The target is the large ribosomal subunit protein bL21 from Parcubacteria group, of which the sequence shown may be one domain.

Target sequence: MFAIIETGGKQYKVTSGEKLKVEKLGLKAGESVMFENVLLTNDGKETMIGQPYLKGTAVKAKVLAEGKDKKKIVFRFHSKTRYRKLKGHRQQHTLIEIETVA

Starting binder, a minibinder of 80 residues: GPSSEEKAKAFAKRVKEVLKKNGISPEEILEGGSIKDNLRDILEDAGAKELLKEMEKIFGKNDELFSRHMVVFIAVLYSQ

The two are predicted to dock like this:
């Protein structure tokens, strides 16, 4: 059984017990989070597809950690100048553990 | 409307063709991180410049229409 959730403008396939990094949630380690923006579920027999979100479906997770990656400087080559604004912000993430996929 | 969703379906079918040509499993898009980021990385590695442009057009805004396009894409990717 899995679900596709949307958080932080990004989409993730999740299963119970899985640990994954998502866009920053601003929560402390040990806190629970409920993802209500669920695009799709598959229970091994049936796929439920949202328009875009499934109503009455949620994914519960526990925050394991908050972290920051080093700032990624992506050089875009165009003409003679380096364009520095693309991906100039520090990537921030939350490590979570999926508890239940409803 | 309908033409918007049809564009997302056509895009998804073209992505499946790229995956097949390069021996790439759909799971490489769907697992191990953000689906959108994984897709971008795969298309970049495959040199699929036109699909990269279309991807940004179809998924470039964070609104309900963008989320509907993503649902359509994922559904097609999972289809047999």
């Amino acid at each position: 059984m899995f679900a596709i959730i949307e958080t932080g403008g990004k989409q993730y396939k999740v299963t119970s017990g899985e640990k994954l990094k998502v866009e920053k949630l601003g929560l402390k380690a040990g806190e629970s989070v409920m993802f209500e923006n669920v695009l799709l579920t598959n229970d091994g027999k049936e796929t439920m597809i949202g328009q875009p979100y499934l109503k009455g479906t949620a994914v519960k997770a526990k925050v394991l950690a908050e972290g920051k990656d080093k700032k990624k400087i992506v050089f875009r080559f165009h003409s003679k100048t380096r364009y520095r604004k693309l991906k100039g912000h520090r990537q921030q993430h939350t490590l979570i553990e999926i508890e239940t996929v409803a | 409307g309908p033409s918007s969703e049809e564009k997302a379906k056509a895009f998804a079918k073209r992505v499946k063709e790229v995956l097949k040509k390069n021996g790439i499993s759909p799971e490489e898009i769907l697992e191990g991180g953000s689906i959108k980021d994984n897709l971008r990385d795969i298309l970049e590695d495959a040199g699929a410049k036109e699909l990269l442009k279309e991807m940004e057009k179809i998924f470039g805004k964070n609104d309900e229409l963008f989320s509907r396009h993503m649902v359509v894409f994922i559904a097609v990717l999972y289809s047999q």

Every structure here is computed, and so is every verdict on binding, which reflects how a structure prediction model scores each variant's interface; nothing has been measured.

Variant 1: Y78->V

Y78 sits near the end of the binder's helix 5, where its ring lies against target F2 and its side chain hydrogen-bonds to target K13. The mutation trades this large, polar aromatic for a small, nonpolar valine. The variant outperforms the starting design in silico and becomes the current lead. V78 itself makes only slight contact with target L40. Elsewhere, binder E27 gains a salt bridge with K13, which may make up for the lost hydrogen bond.

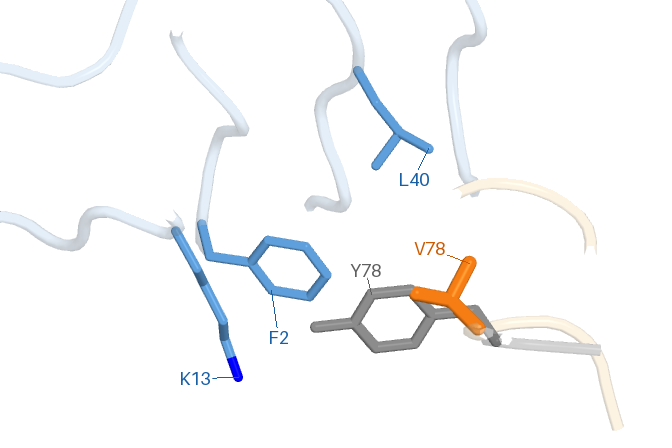
Close-up of Y78->V, with the old side chain in gray, the new one in orange and target residues F2, K13 and L40 in blue. Dashes in these pictures mark polar contacts in a single prediction; the text counts only contacts that most of the models share.

Variant 2: E44->D + I74->V

Both mutations shorten a side chain and keep its character. E44, in helix 3, just grazes target K85, while I74, in helix 5, packs against target I4. Together they are expected to hurt binding, so the lead stays as it was. The contacts don't explain why: D44 forms a salt bridge with target R76, and V74 reaches both I4 and L40. One loss stands out, the salt bridge between binder E27 and target K13, but its weight is unknown.

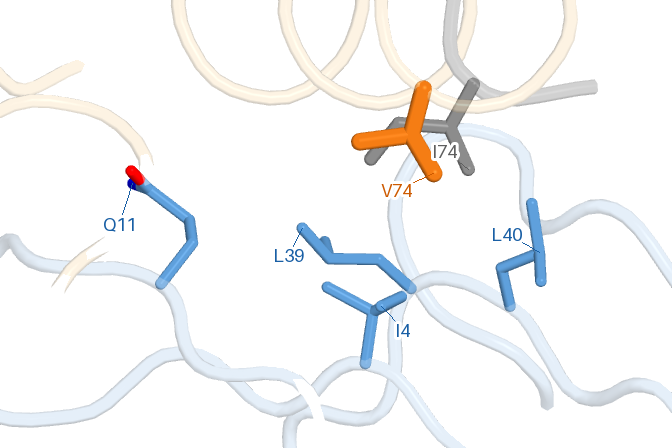
Close-up of I74->V, with target residues I4, Q11, L39 and L40.

Variant 3: R40->Q + V71->T

R40, in helix 3, has no steady contact with the target. V71, in helix 5, packs on target L39 and P52. The pair is expected to be a stronger binder than the current lead, and both mutations are carried forward. Q40 still touches nothing steadily. T71 keeps L39, packs on G50 and hydrogen-bonds to the backbone of P52. Threonine is about valine's size but adds a hydroxyl, so that new bond is a plausible source of the gain, though the two mutations were not tested apart.

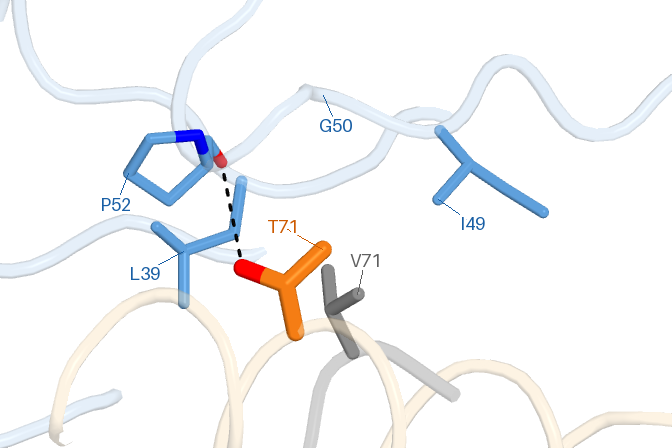
Close-up of V71->T, with target residues L39, I49, G50 and P52.

Variant 4: E27->D + E64->R

In the current lead, neither E27 in helix 2 nor E64 in helix 5 holds a steady target contact. One mutation shortens an acid; the other reverses a charge. The variant is expected to bind about as well as the lead, which is kept. D27 comes only marginally close to target K13, and R64 finds no partner. Side chains this far from the target probably have little say in the interface.

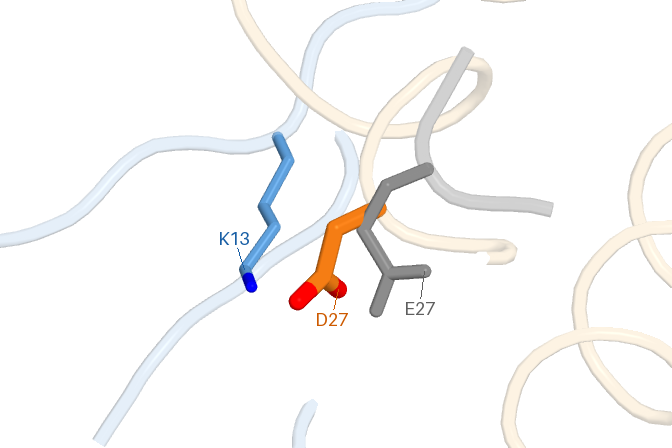
Close-up of E27->D, with target residue K13.

Variant 5: L30->E + A75->G

L30, in helix 2, lightly touches target K13. A75, in helix 5, packs its methyl group on target I49. The double mutant is expected to be a far weaker binder, and the lead is unchanged. E30 does gain a salt bridge with K13, but binder E31 loses its own, so the acid may simply replace one charge pair with another. G75, with no side chain, is left with faint contact to L40 and I49. The drop cannot be assigned to either mutation.

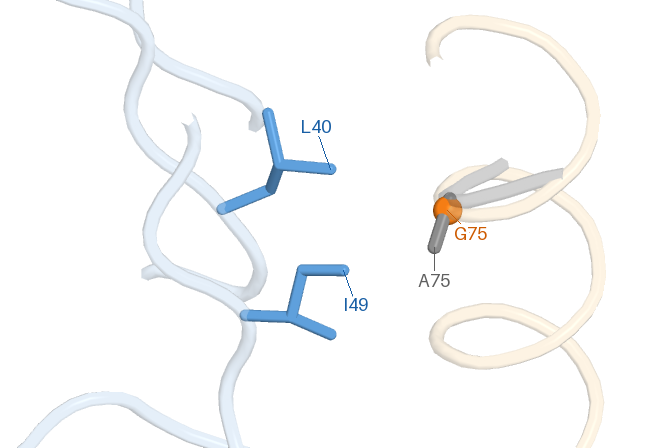
Close-up of A75->G, with target residues L40 and I49.

Variant 6: G33->Y + S34->F

These neighbors share the loop before helix 3. G33 lightly touches target Q11 and Y12, and S34 packs on K10 and Y12. Two aromatics in their place underperform the lead badly in silico, so it stays. The binder's modelled pose shifts: Y33 packs on target K21, while F34 still sits on K10 and Y12. Binder D37 loses its salt bridge with K10, and that lost charge pairing is a likely contributor.

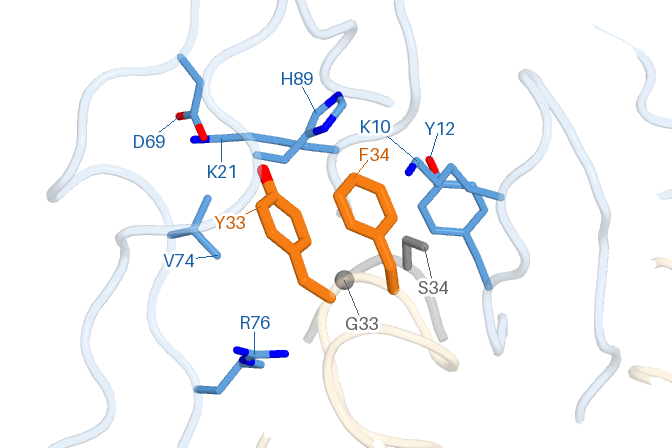
Close-up of G33->Y and S34->F, with target residues including K10, Y12 and K21.

Variant 7: A46->L + I74->L

A46, in helix 3, has no steady target contact, whereas I74 packs on target I4 and Q11. Both positions become leucine. The predicted binding barely changes, and the lead is kept. L46 still touches nothing steadily. L74 holds on to I4 but gives up Q11, while binder V78 now packs on L40. Leucine and isoleucine are similar in size and greasiness, which probably explains why position 74 accepts the exchange in this pairing.

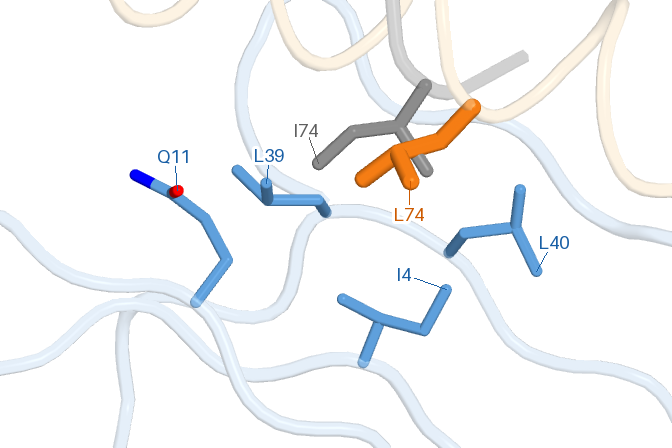
Close-up of I74->L, with target residues I4, Q11, L39 and L40.

Variant 8: D37->T + T71->I

D37, in helix 3, forms a salt bridge with target K10. T71 packs on L39 and G50 and hydrogen-bonds to the backbone of P52. The combination is expected to hurt binding severely, so the lead stands. T37 loses K10 altogether. I71 packs on L39, I49 and P52 but has no hydroxyl for the hydrogen bond. The pose shifts too, and binder S67 no longer packs on Y53. Losing two polar interactions at once plausibly costs more than the added greasy contact returns; which loss matters more is not separated.

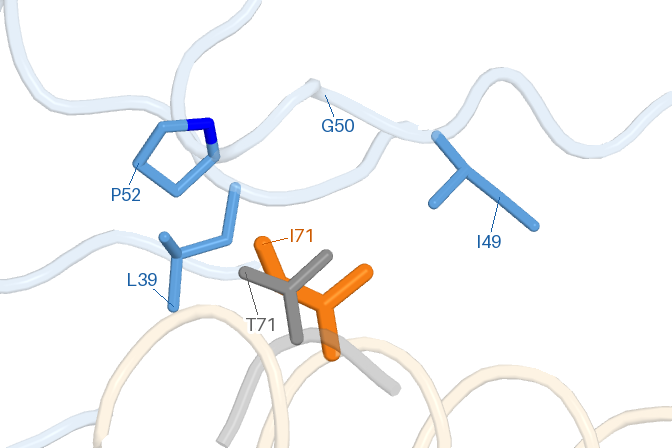
Close-up of T71->I, with target residues L39, I49, G50 and P52.

Variant 9: E64->R

This mutation now stands alone: E64, on helix 5, again starts without a steady target contact. The variant is predicted to perform on a par with the lead, which is retained. R64 touches nothing steadily either. Binder F66 stops packing on target G9, apparently at little cost. With no partner in reach before or after, the charge reversal likely has little to act on.

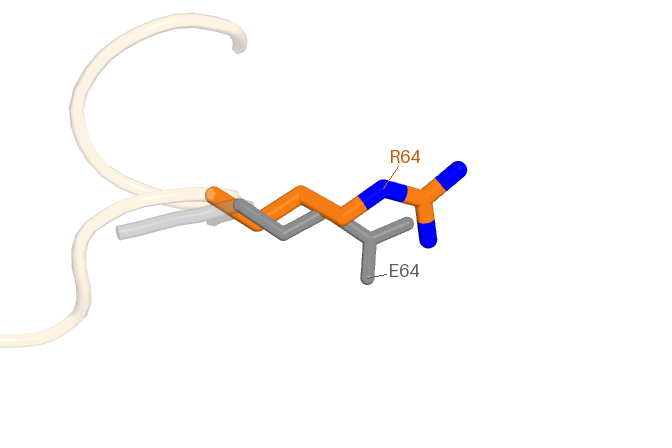
Close-up of E64->R, where no target residue is near enough to be drawn.

Variant 10: E31->H + S34->L

Both residues lie in the loop before helix 3. E31 forms a salt bridge with target K13, and S34 packs on K10 and Y12. The variant is expected to be a weaker binder, and the lead remains. H31 has no steady contact, and L34 only brushes K10. The pose shifts, and binder I35 loses its packing on I4 and Q11 along with its backbone-to-backbone hydrogen bond to Q11. That lost anchoring is a likely cause, though the pair leaves open which mutation triggers it.

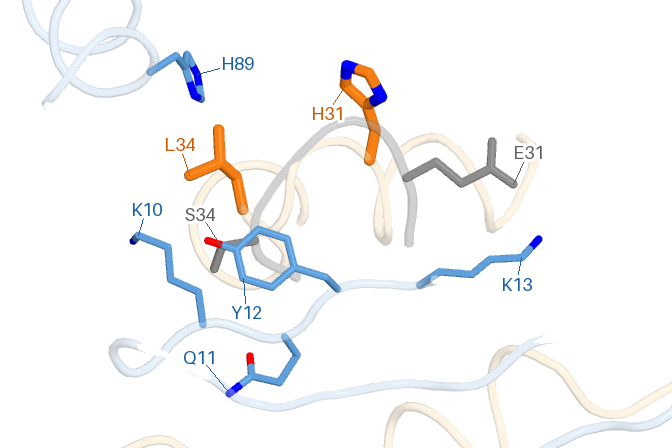
Close-up of E31->H and S34->L, with target residues including K10, Q11, Y12 and K13.

Variant 11: E28->K

E28, in helix 2, has no steady target contact, and the mutation flips its charge from negative to positive. In silico, the variant and the lead are nearly level, so the lead is kept. K28 also makes no steady contact. Elsewhere, binder E44 picks up a salt bridge with target R84, and F66 loses its packing on G9. Position 28 is probably too remote from the target for its charge to matter much.

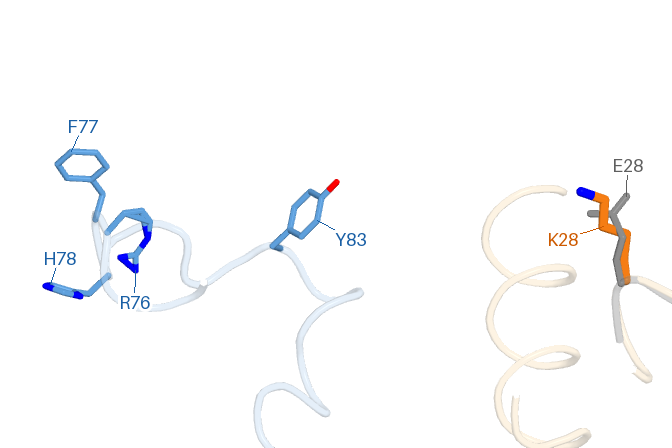
Close-up of E28->K, with target residues R76, F77, H78 and Y83.

Variant 12: E31->Q

Here position 31 changes by itself. E31 makes a salt bridge with target K13; glutamine has nearly the same size but no charge. The variant is expected to bind about as well as the lead, which does not change. Q31 keeps only a slight touch on K13, and F66 again leaves G9. The prediction suggests that this salt bridge, at the loop's edge, contributes little on its own.

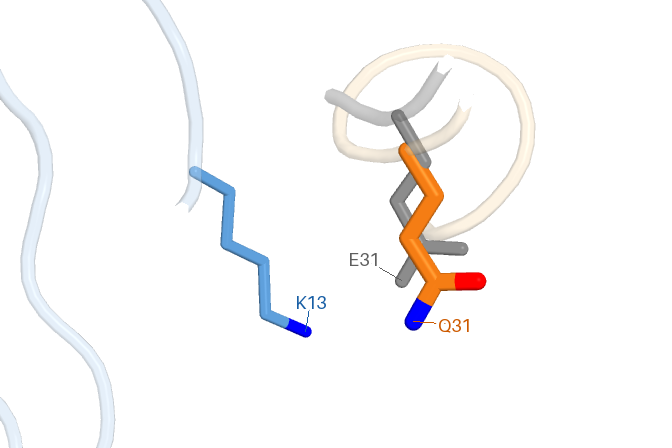
Close-up of E31->Q, with target residue K13.

Variant 13: D45->E + T71->Y

D45, in helix 3, forms a salt bridge with target R76. T71 packs on L39 and G50 and bonds to the backbone of P52. The variant is expected to be a much weaker binder, leaving the lead in place. E45 loses R76 and just grazes Y83. Y71 packs on I49 alone, the pose shifts, and binder S67 loses both its packing on and its hydrogen bond to Y53. Tyrosine is far larger than threonine and may not fit here, but D45->E could share the blame.

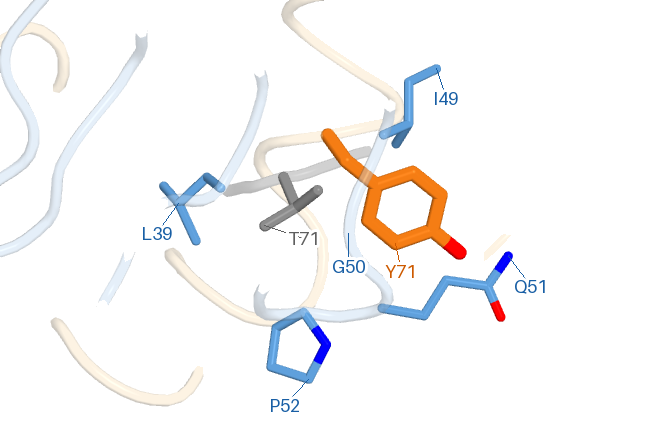
Close-up of T71->Y, with target residues L39, I49, G50, Q51 and P52.

Variant 14: F66->M

F66, in helix 5, packs on target G9 and Q11. Methionine is also nonpolar, but flexible and not aromatic. The predicted binding is essentially unchanged, and the lead holds. M66 makes only light contact with E6, G9 and Q11. Meanwhile binder K36 hydrogen-bonds to the backbone of G9, and E64 packs on P52, which may offset the looser packing.

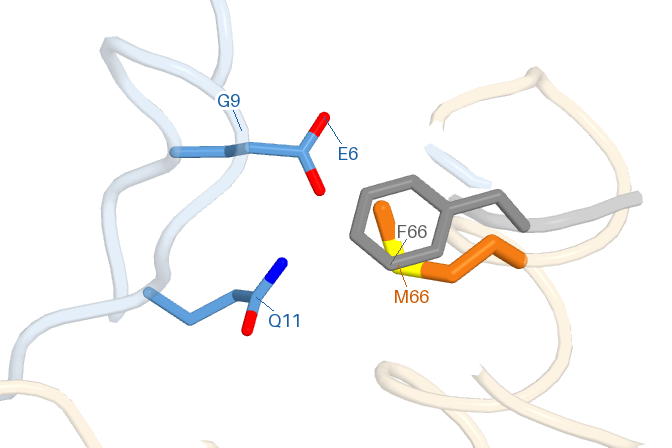
Close-up of F66->M, with target residues E6, G9 and Q11.

Variant 15: S34->M + R68->Q

S34 packs on target K10 and Y12 from its loop, and R68, in helix 5, lightly touches P52. The variant is expected to be far weaker than the lead, which is kept. The model does not settle on a trustworthy placement for this binder, so there are no new contacts to interpret, and neither mutation can be singled out.

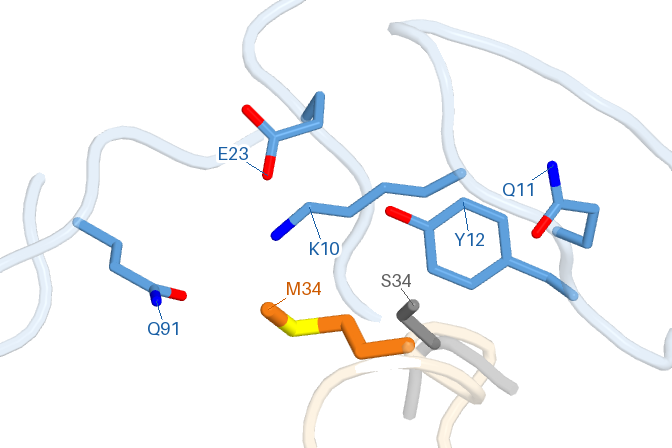
Close-up of S34->M, laid onto the earlier design's pose, with target residues including K10, Q11 and Y12.

Variant 16: S34->A + F66->K

S34 again starts on target K10 and Y12, and F66 on G9 and Q11. The variant greatly underperforms the lead in silico, so the lead stands. Once more the model gives no reliable pose, and the contacts explain nothing. One possibility is that a positively charged lysine at 66 sits poorly near target K10, but S34->A changes at the same time.

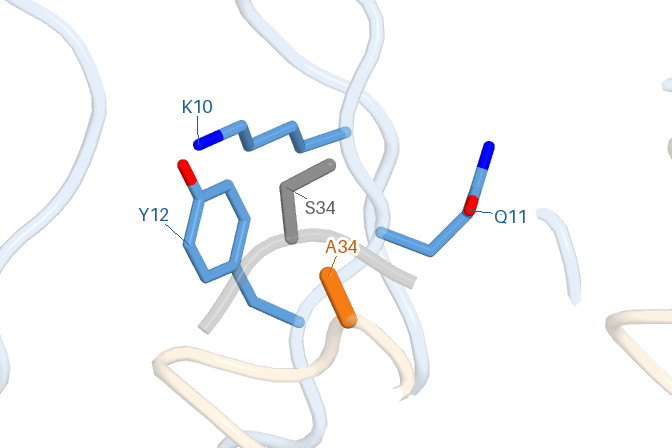
Close-up of S34->A, with target residues K10, Q11 and Y12.

The best design overall is the variant 3 lead, which differs from the start by Y78->V, R40->Q and V71->T. It is predicted to bind better than the starting design, with a confidently modelled interface.

Final binder: GPSSEEKAKAFAKRVKEVLKKNGISPEEILEGGSIKDNLQDILEDAGAKELLKEMEKIFGKNDELFSRHMTVFIAVLVSQ

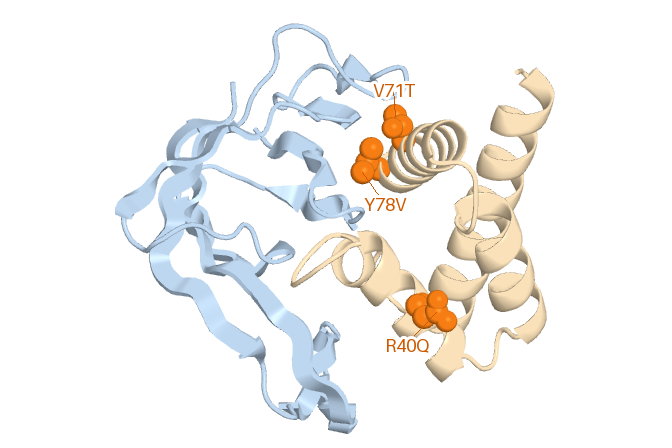
The whole final complex, with the target in pale blue, the binder in pale orange and the side chains that differ from the start as orange spheres.

What this target wants from a binder

The target offers basic side chains beside a greasy strip, and the predictions favor a binder that answers both. Against K10 and R76, the lead places acids, D37 and D45. Variants that lose either salt bridge fare much worse, though always with other changes alongside. The acid at 31 facing K13 looks optional, since glutamine alone does about as well.

Along helix 5, position 74 favors a nonpolar side chain against I4: leucine is tolerated in a pair, while valine appears in a weaker one. Position 75 has a small alanine on I49, and glycine there belongs to a much weaker pair. Position 71 seems to favor threonine, which combines modest size with a hydrogen bond to the backbone of P52; isoleucine and tyrosine both appear in far weaker pairs. Position 66 accepts phenylalanine or methionine, while lysine is doubtful. At 78, small valine is preferred to tyrosine.

In the loop, S34 on K10 and Y12 is best left alone: phenylalanine, leucine, methionine and alanine all come with losses, though never as single changes. I35 and S67 were never mutated, but their contacts with Q11 and Y53 disappear in some of the weaker variants, so they merit protection. Positions 28 and 64 are freer, as even a reversed charge changes little there. Above all, the predictions advise against disturbing the loop and position 71, where changes often come with a shifted or uncertain pose.